# Reviewing a minibinder against a YCII-related domain protein

The target was the YCII-related domain-containing protein from Microbacterium sp.

Target sequence: MTTYLVLYRRPAAAPDPMADPDPQAMAEGKAAWGAWLRGAGDAVVDFGSPTFPVEPAEGPDRISGFTILQAGSRAELEWLLSTHPHRTEGSFEVHAFARPPGA

Starting binder sequence: SLEEEAEEIAKEFMKEVREEMGFGDLMNPEFSDPYIDFLKKRKELKEKAKSGEISEEELRRRLEELLEEFRRAYEEFRRRQEERRQ

In silico complex, binder last:
């Protein structure tokens, strides 16, 4: 079992969806993210949160949030991300946590 | 234009929400339905102003009332969360 920090990334030029949220889009997003979370079950270590750059983003995309997942294999992790609602809005940056001592 | 000004006024009130309320709270299942309802009412008021049904002054007044109602709901949600942690 390996734990991963997963960073959500999106195009830097895309409008900030939190600046003027649409209620229908928010309800649809809530439903899709909720369904994914229920399917992922114990694979989700931390829901995460959206994040915003403190300094302006310099590249073509920016980090827009995070989650912490656990999976028993790379295949399981890849399946989890392939079904994730964010996949249609951007990409994922994946980092394995270092194994804690005595784990 | 009427449309541009109504859009900016509605965004102004979203800045207050973002400054006062945690995103994790807004997406918490126990509070996200009130948040979505707030967004629906905000959109309805914005559309009335864009069509000319209400003035910019009336839009601001109604959004202030809506935000106060939403702020009270948020404070109640926060109080319940604090009670569970105690």
């Amino acid at each position: 079992m390996t734990t991963y920090l997963v960073l959500y990334r999106r195009p830097a030029a895309a409008p900030d969806p939190m600046a003027d949220p649409d209620p229908q889009a928010m309800a649809e997003g809530k439903a899709a993210w909720g369904a994914w979370l229920r399917g992922a079950g114990d694979a989700v270590v931390d829901f995460g949160s959206p994040t915003f750059p403190v300094e302006p983003a310099e590249g073509p995309d920016r980090i827009s949030g995070f989650t912490i997942l656990q999976a028993g294999s790379r295949a399981e992790l890849e399946w989890l991300l392939s079904t994730h609602p964010h996949r249609t809005e951007g990409s994922f940056e994946v980092h394995a946590f270092a194994r804690p001592p005595g784990a | 234009s009427l449309e541009e000004e109504a859009e900016e006024i509605a965004k102004e009130f979203m800045k207050e929400v973002r400054e006062e309320m945690g995103f994790g709270d807004l997406m918490n299942p126990e509070f996200s339905d009130p948040y979505i309802d707030f967004l629906k009412k905000r959109k309805e008021l914005k559309e009335k102003a864009k069509s000319g049904e209400i003035s910019e002054e009336e839009l601001r007044r109604r959004l202030e009332e809506l935000l106060e109602e939403f702020r009270r709901a948020y404070e109640e949600f926060r109080r319940r969360q604090e009670e569970r942690r105690q």

All structures and outcomes here were computed, and none was measured.

## M14F/G22N

Binder M14, in helix 1, rested on target P21, while loop residue G22 had no steady partner. Replacing them with phenylalanine and asparagine gave a predicted loss against the starting design. F14 reached target M18 and A19 as well as P21, and N22 found no partner, so the contacts did not explain the loss.

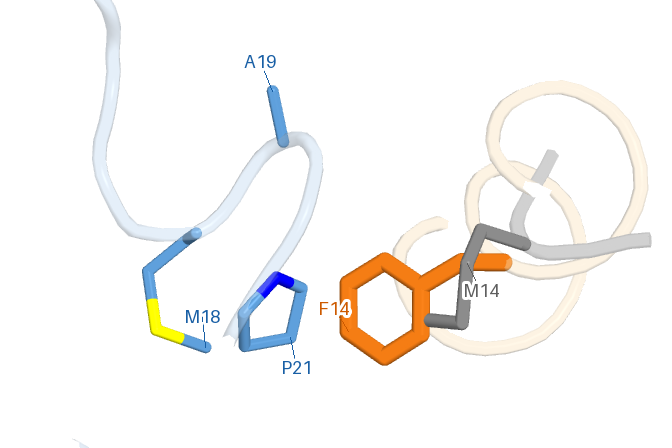
M14F beside target M18, A19 and P21, with the old side chain gray, the new one orange and the target blue. Each close-up shows one of several predicted models, with close polar atoms joined by dashes; the description keeps to bonds found in a majority of the models.

## K43E/K46Q

In helix 3, binder K43 formed a salt bridge with target D22 and touched P23, while K46 paired with target D20. Predicted affinity fell, and the variant could not be placed reliably. Removing positive charges and adding a negative one probably suited this acidic loop poorly.

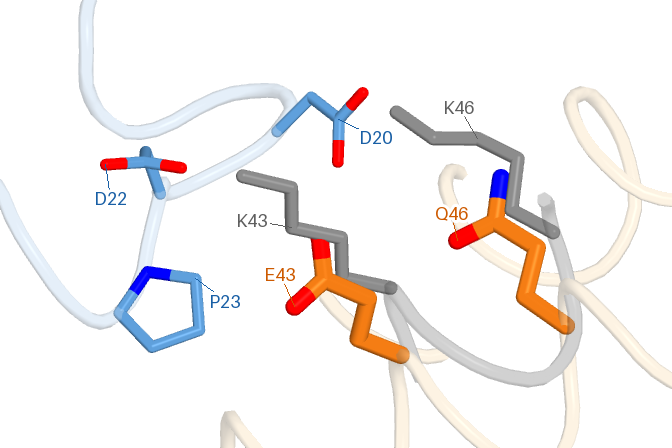
K43E/K46Q with target D20, D22 and P23.

## M14I/R42M

This variant put a branched side chain at binder M14, against target P21, and removed the charge that paired binder R42 with target D20. It scored far below the starting design. No dependable pose emerged, and either the altered shape or the missing salt bridge could have been responsible.

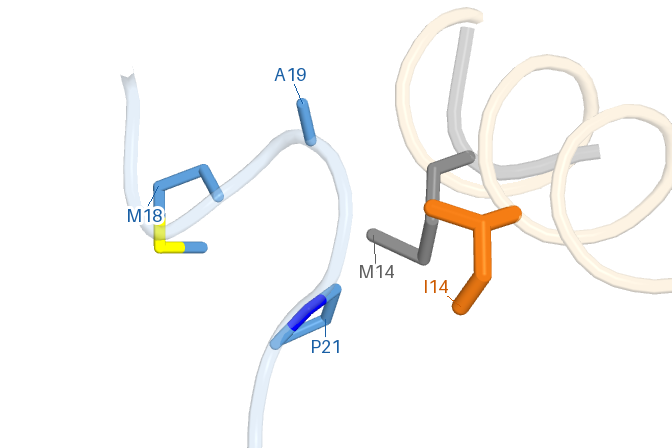
M14I with target M18, A19 and P21.

## A6G/F23Y

Binder A6, in helix 1, made no lasting target contact; F23, in helix 2, lay against target M18 and P50. Predicted binding was stronger, and the variant became the running best.

Y23 sat among target Y8, W33, F47, G48, S49 and P50, with a hydrogen bond between its backbone and that of G48. Binder M27 moved from target M26 to K30 and W33, while G6 stayed unengaged. Fuller packing on this aromatic patch probably helped, though neither replacement could be credited alone.

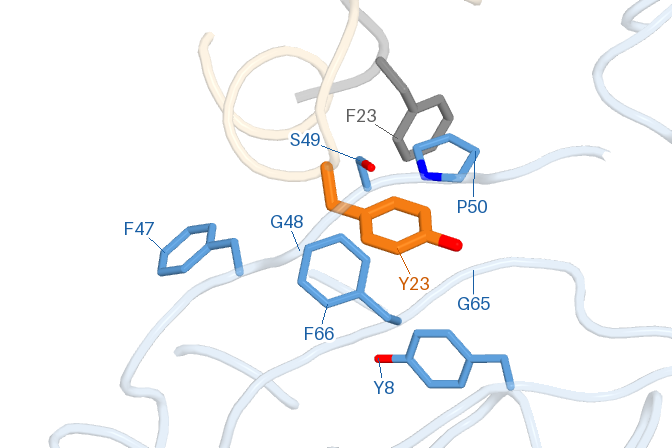
F23Y near target Y8, F47, G48 and P50, with the old binder laid onto the new pose.

## Y23P/Y35D

Proline replaced binder Y23 in the aromatic patch, and aspartate replaced Y35, which touched target M26 from helix 3. The predicted loss was large, with no reliable pose. Both rings were gone; proline may also have distorted the backbone, and aspartate was probably a poor neighbor for methionine.

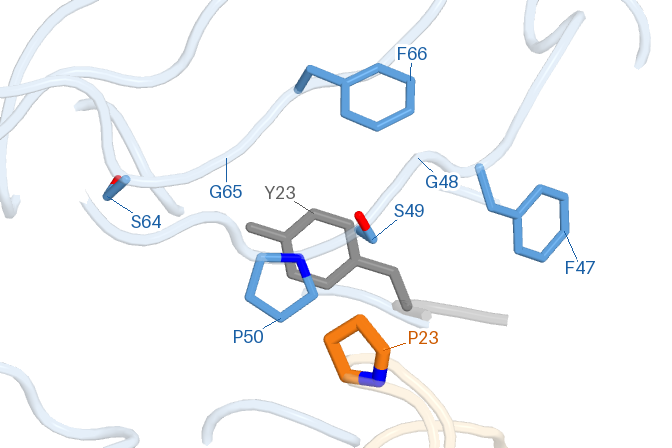
Y23P laid onto the earlier design's pose, near target F47, G48, S49 and P50.

## M14F

In the running best, binder M14 only grazed target D20 and P21. With phenylalanine as the sole replacement, predicted affinity rose, and it was carried forward. F14 packed against target A19 and P21, plausibly because a flat ring complements proline. This cast suspicion on G22N in the earlier pair, although the background had since changed.

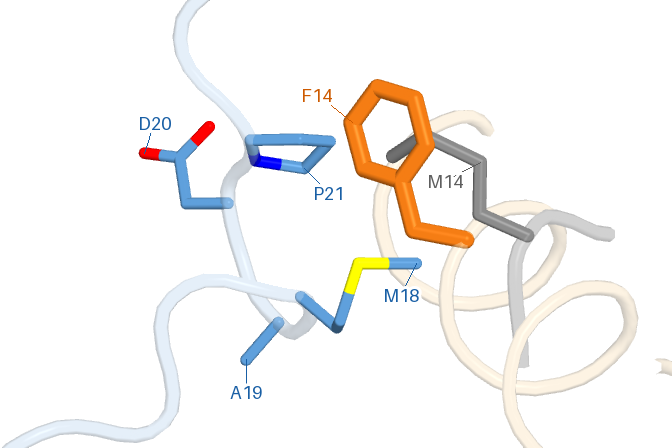
M14F with target M18, A19, D20 and P21.

## G22N

Binder G22, in the loop just before Y23, brushed target G48, S49 and P50. Asparagine alone made predicted binding much weaker. N22 held no steady contact, and the loop may have needed a backbone conformation that glycine adopts more easily.

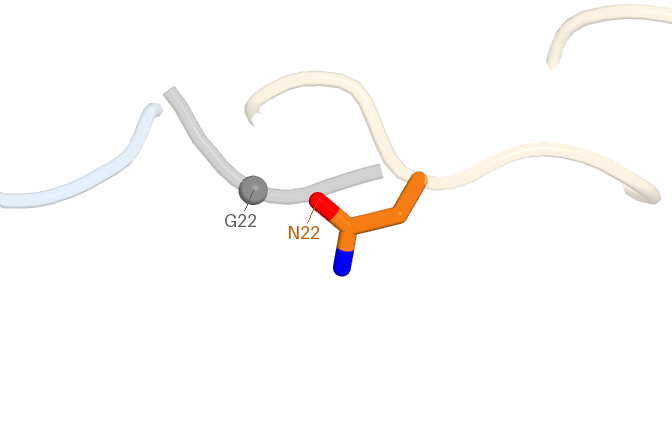
G22N, with the old binder laid onto the new pose and no target residue close enough to draw.

## R18W/L39I

Binder R18, in helix 1, formed a salt bridge with target D16 and lay against M18 and F52. Binder L39, in helix 3, covered target P21 and P23. The variant scored far below the running best. W18 kept only target M18, whereas I39 retained both prolines and added M26, making the loss of arginine the likelier cause.

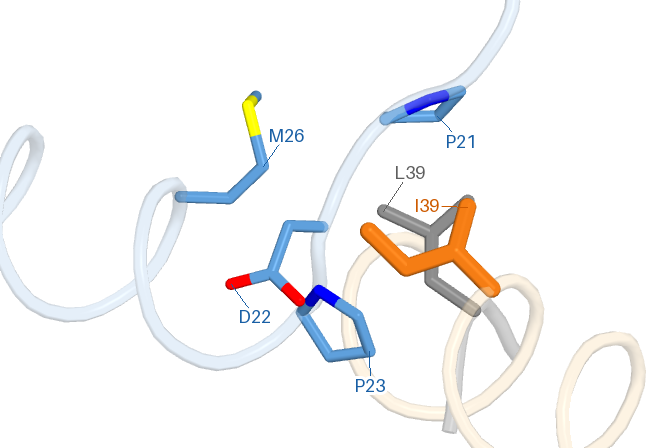
L39I with target P21, D22, P23 and M26.

## M21L/Y35F

Binder loop residue M21 skimmed target S49 and P50, and binder Y35 rested on target M26. The pair brought a predicted gain and joined the running best.

L21 remained peripheral, but F35 contacted target M18 and P21 along with M26, and binder V17 gained packing on target M18. Dropping the hydroxyl may have let the ring settle among these nonpolar side chains, although Y35F was not tested alone.

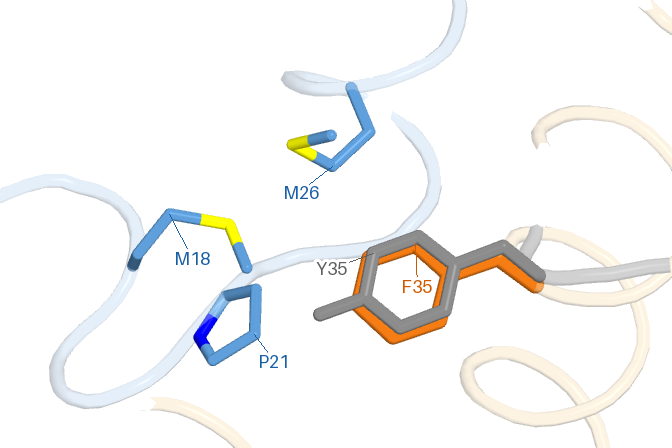
Y35F with target M18, P21 and M26.

## M27Q/P29Q

Binder M27, in helix 2, lay against target W33, G34 and F47, while P29, in helix 3, scarcely reached target K30. Predicted affinity fell sharply with glutamine at both positions. The binder took a different pose, where Q27 merely brushed target G48 and Q29 had no steady partner. Lost hydrophobic packing or lost proline rigidity could have contributed.

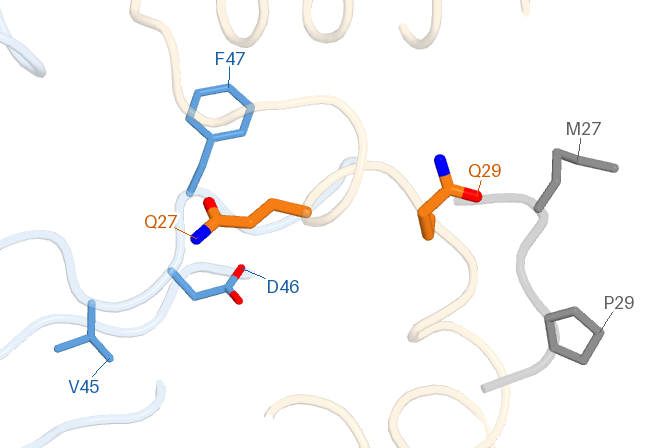
M27Q/P29Q near target V45, D46 and F47, with the old binder laid onto the new pose.

## G22N/A49L

Binder G22 lightly touched target G48, S49 and P50; A49, in helix 3, had no regular target contact. This variant scored below the running best. N22 now rested on target S49, and L49 remained unengaged. The loss was smaller than with G22N alone, but the contacts did not show how leucine might have softened it.

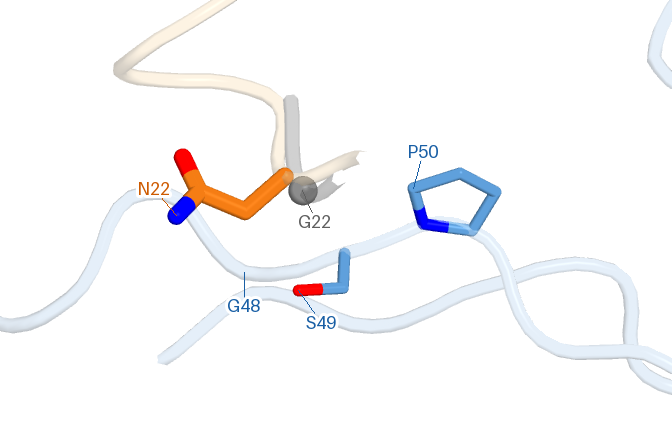
G22N with target G48, S49 and P50.

## Y23W/F35M

Binder Y23 occupied the aromatic patch, and F35 contacted target M18, P21 and M26. With tryptophan and methionine in their places, predicted binding was weaker. W23 kept the tyrosine's contacts and added hydrogen bonds to the backbone of target S49 and F66, but M35 retained only target M26. Reduced packing there may have outweighed any benefit from the new bonds.

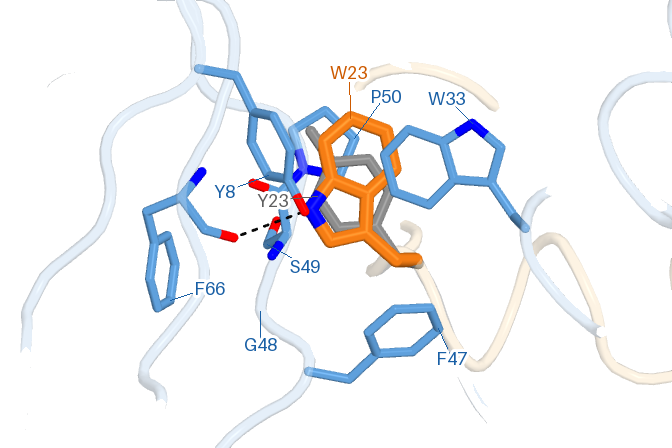
Y23W with target Y8, W33, F47, S49 and F66.

## Y23F

This reversion removed the hydroxyl from binder Y23, beside target Y8, W33 and F47. Predicted affinity was essentially unchanged, and tyrosine stayed. F23 reproduced the packing and the backbone hydrogen bond to target G48. The hydroxyl thus appeared dispensable in this background, which left the source of the A6G/F23Y gain uncertain.

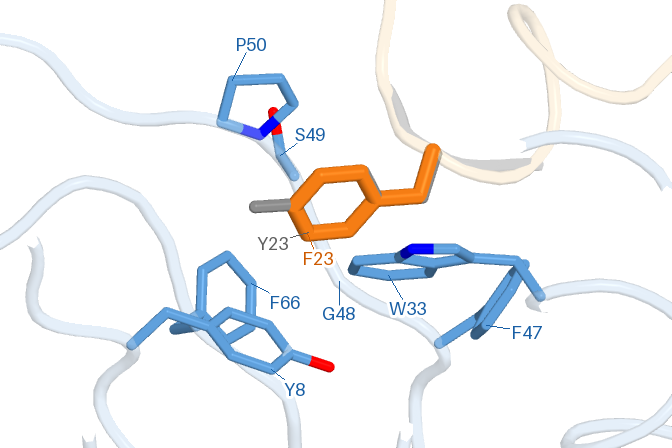
Y23F with target Y8, W33, F47, G48 and P50.

## L59F

Binder L59, in helix 4, had no steady contact with the target. The variant scored about level with the running best and was not kept. F59 was likewise unengaged, and binder E7 came near the like-charged target D20 without evident cost.

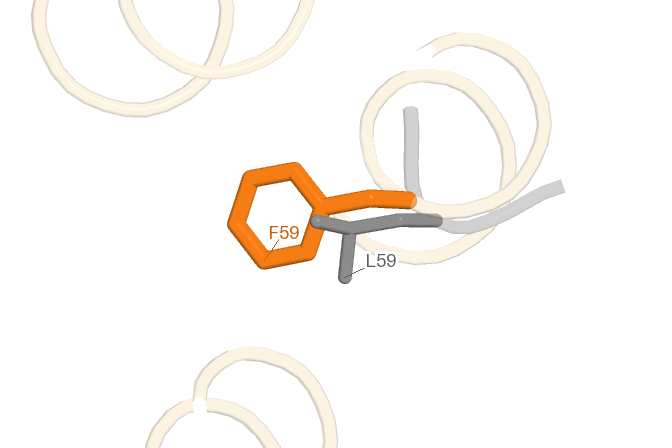
L59F, with no target residue close enough to draw.

## R18L/K43H

Binder R18 paired with target D16 and touched M18 and F52; binder K43 paired with target D22 and touched P23. A large predicted loss followed, and the model found no convincing placement. Leucine is uncharged and histidine mostly neutral, so both salt bridges were probably forfeited.

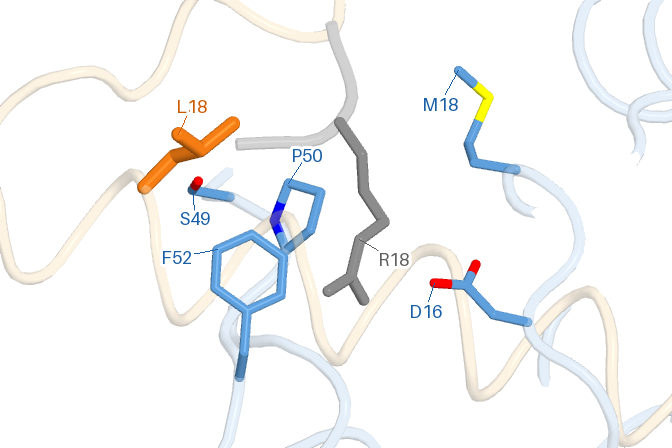
R18L laid onto the earlier design's pose, near target D16, M18 and F52.

## M27Q

Here the only replacement was at binder M27, which lay on target W33, G34 and F47. Predicted binding was far weaker. The pose changed, leaving Q27 without a stable contact. Since glutamine is close to methionine in size, its polar amide was the likely mismatch with this aromatic surface.

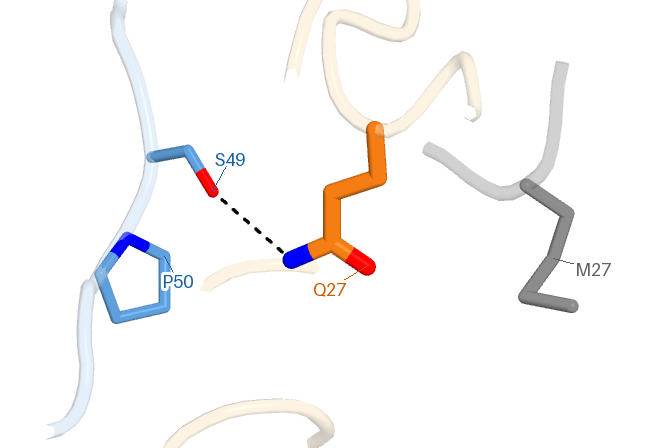
M27Q near target S49 and P50, with the old binder laid onto the new pose.

## F14L/L39T

Binder F14 and L39 both touched target P21, and L39 also reached P23. Predicted affinity fell with the smaller side chains. L14 and T39 kept those partners, but binder V17 lost target M18. The same partners may have concealed looser, less hydrophobic packing.

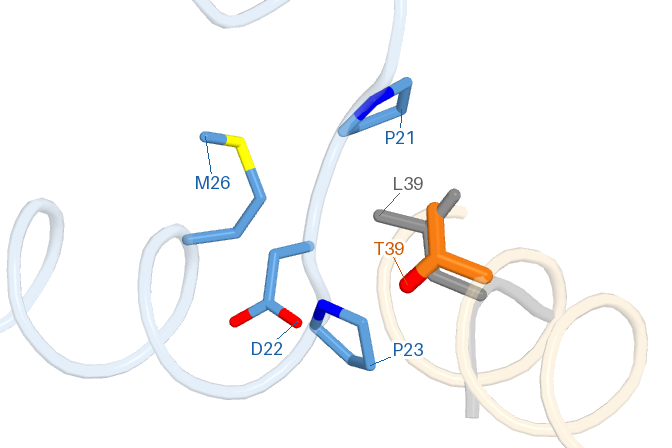
L39T with target P21, D22, P23 and M26.

## G22P/Y23W

Binder G22 skirted target G48, S49 and P50, next to Y23 in the aromatic patch. Together, the replacements scored far below the running best. Binder P22 made no steady contact, W23 kept only target S49 and P50, and binder F35 lost target P21. Because tryptophan had fitted the patch before, a loop constrained by proline was the likelier cause.

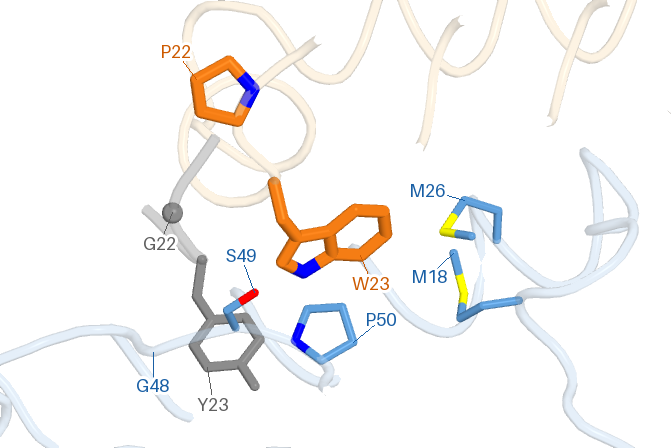
G22P/Y23W near target M18, M26, G48, S49 and P50, with the old binder laid onto the new pose.

## E19L/I36Y

Binder E19, in helix 1, leaned on target F52, and I36, in helix 3, on target M26 and A27. The result was a predicted loss. Both new residues kept those partners, and Y36 added packing on target K30 and a hydrogen bond to the M26 backbone. However, K30 lost its hydrogen bond with binder S32 and its salt bridge with binder D33, suggesting that the bulky ring disrupted them.

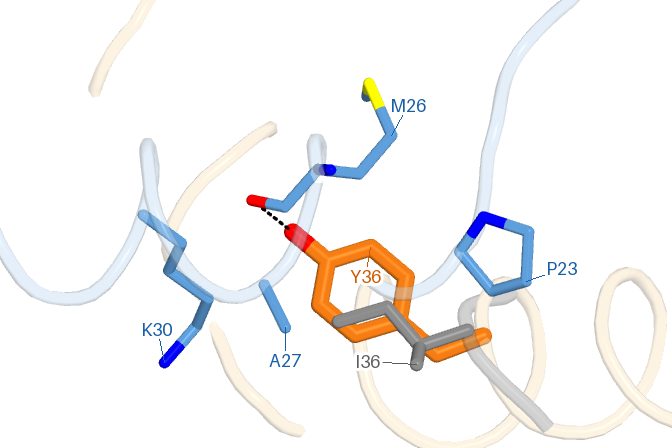
I36Y with target P23, M26, A27 and K30.

## A6G/M14F/M21L/F23Y/Y35F

The best design overall carried these replacements. It scored far above the starting design, and its interface was predicted with confidence.

Final binder sequence: SLEEEGEEIAKEFFKEVREELGYGDLMNPEFSDPFIDFLKKRKELKEKAKSGEISEEELRRRLEELLEEFRRAYEEFRRRQEERRQ

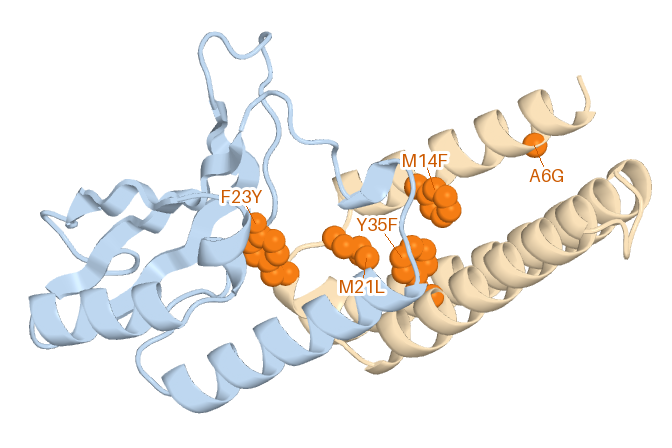
The final complex, with the target pale blue, the binder pale orange and side chains that differ from the start as orange spheres.

## What the predictions favored

On the target's aromatic patch around Y8, W33 and F47, the predictions favored tyrosine or phenylalanine at binder position 23, with a backbone hydrogen bond to target G48. They also favored glycine at binder position 22 and nonpolar methionine at 27, where single replacements with amide side chains caused large predicted losses.

Against target M18, P21, P23 and M26, the preferred binder surface was hydrophobic: F14, V17, F35, I36 and L39. Only F14 had its benefit isolated. Around that surface, binder R18, R42 and K43 supplied positive charges for target D16, D20 and D22, while binder S32 and D33 held target K30. The evidence for these polar contacts came from paired replacements.

The predictions argued against removing those positive charges, putting proline at binder position 22 or 23, shrinking the hydrophobic side chains or making them polar, and crowding target K30 from binder position 36. Extra hydrogen bonds brought no predicted gain in variants that gave up existing packing or salt bridges.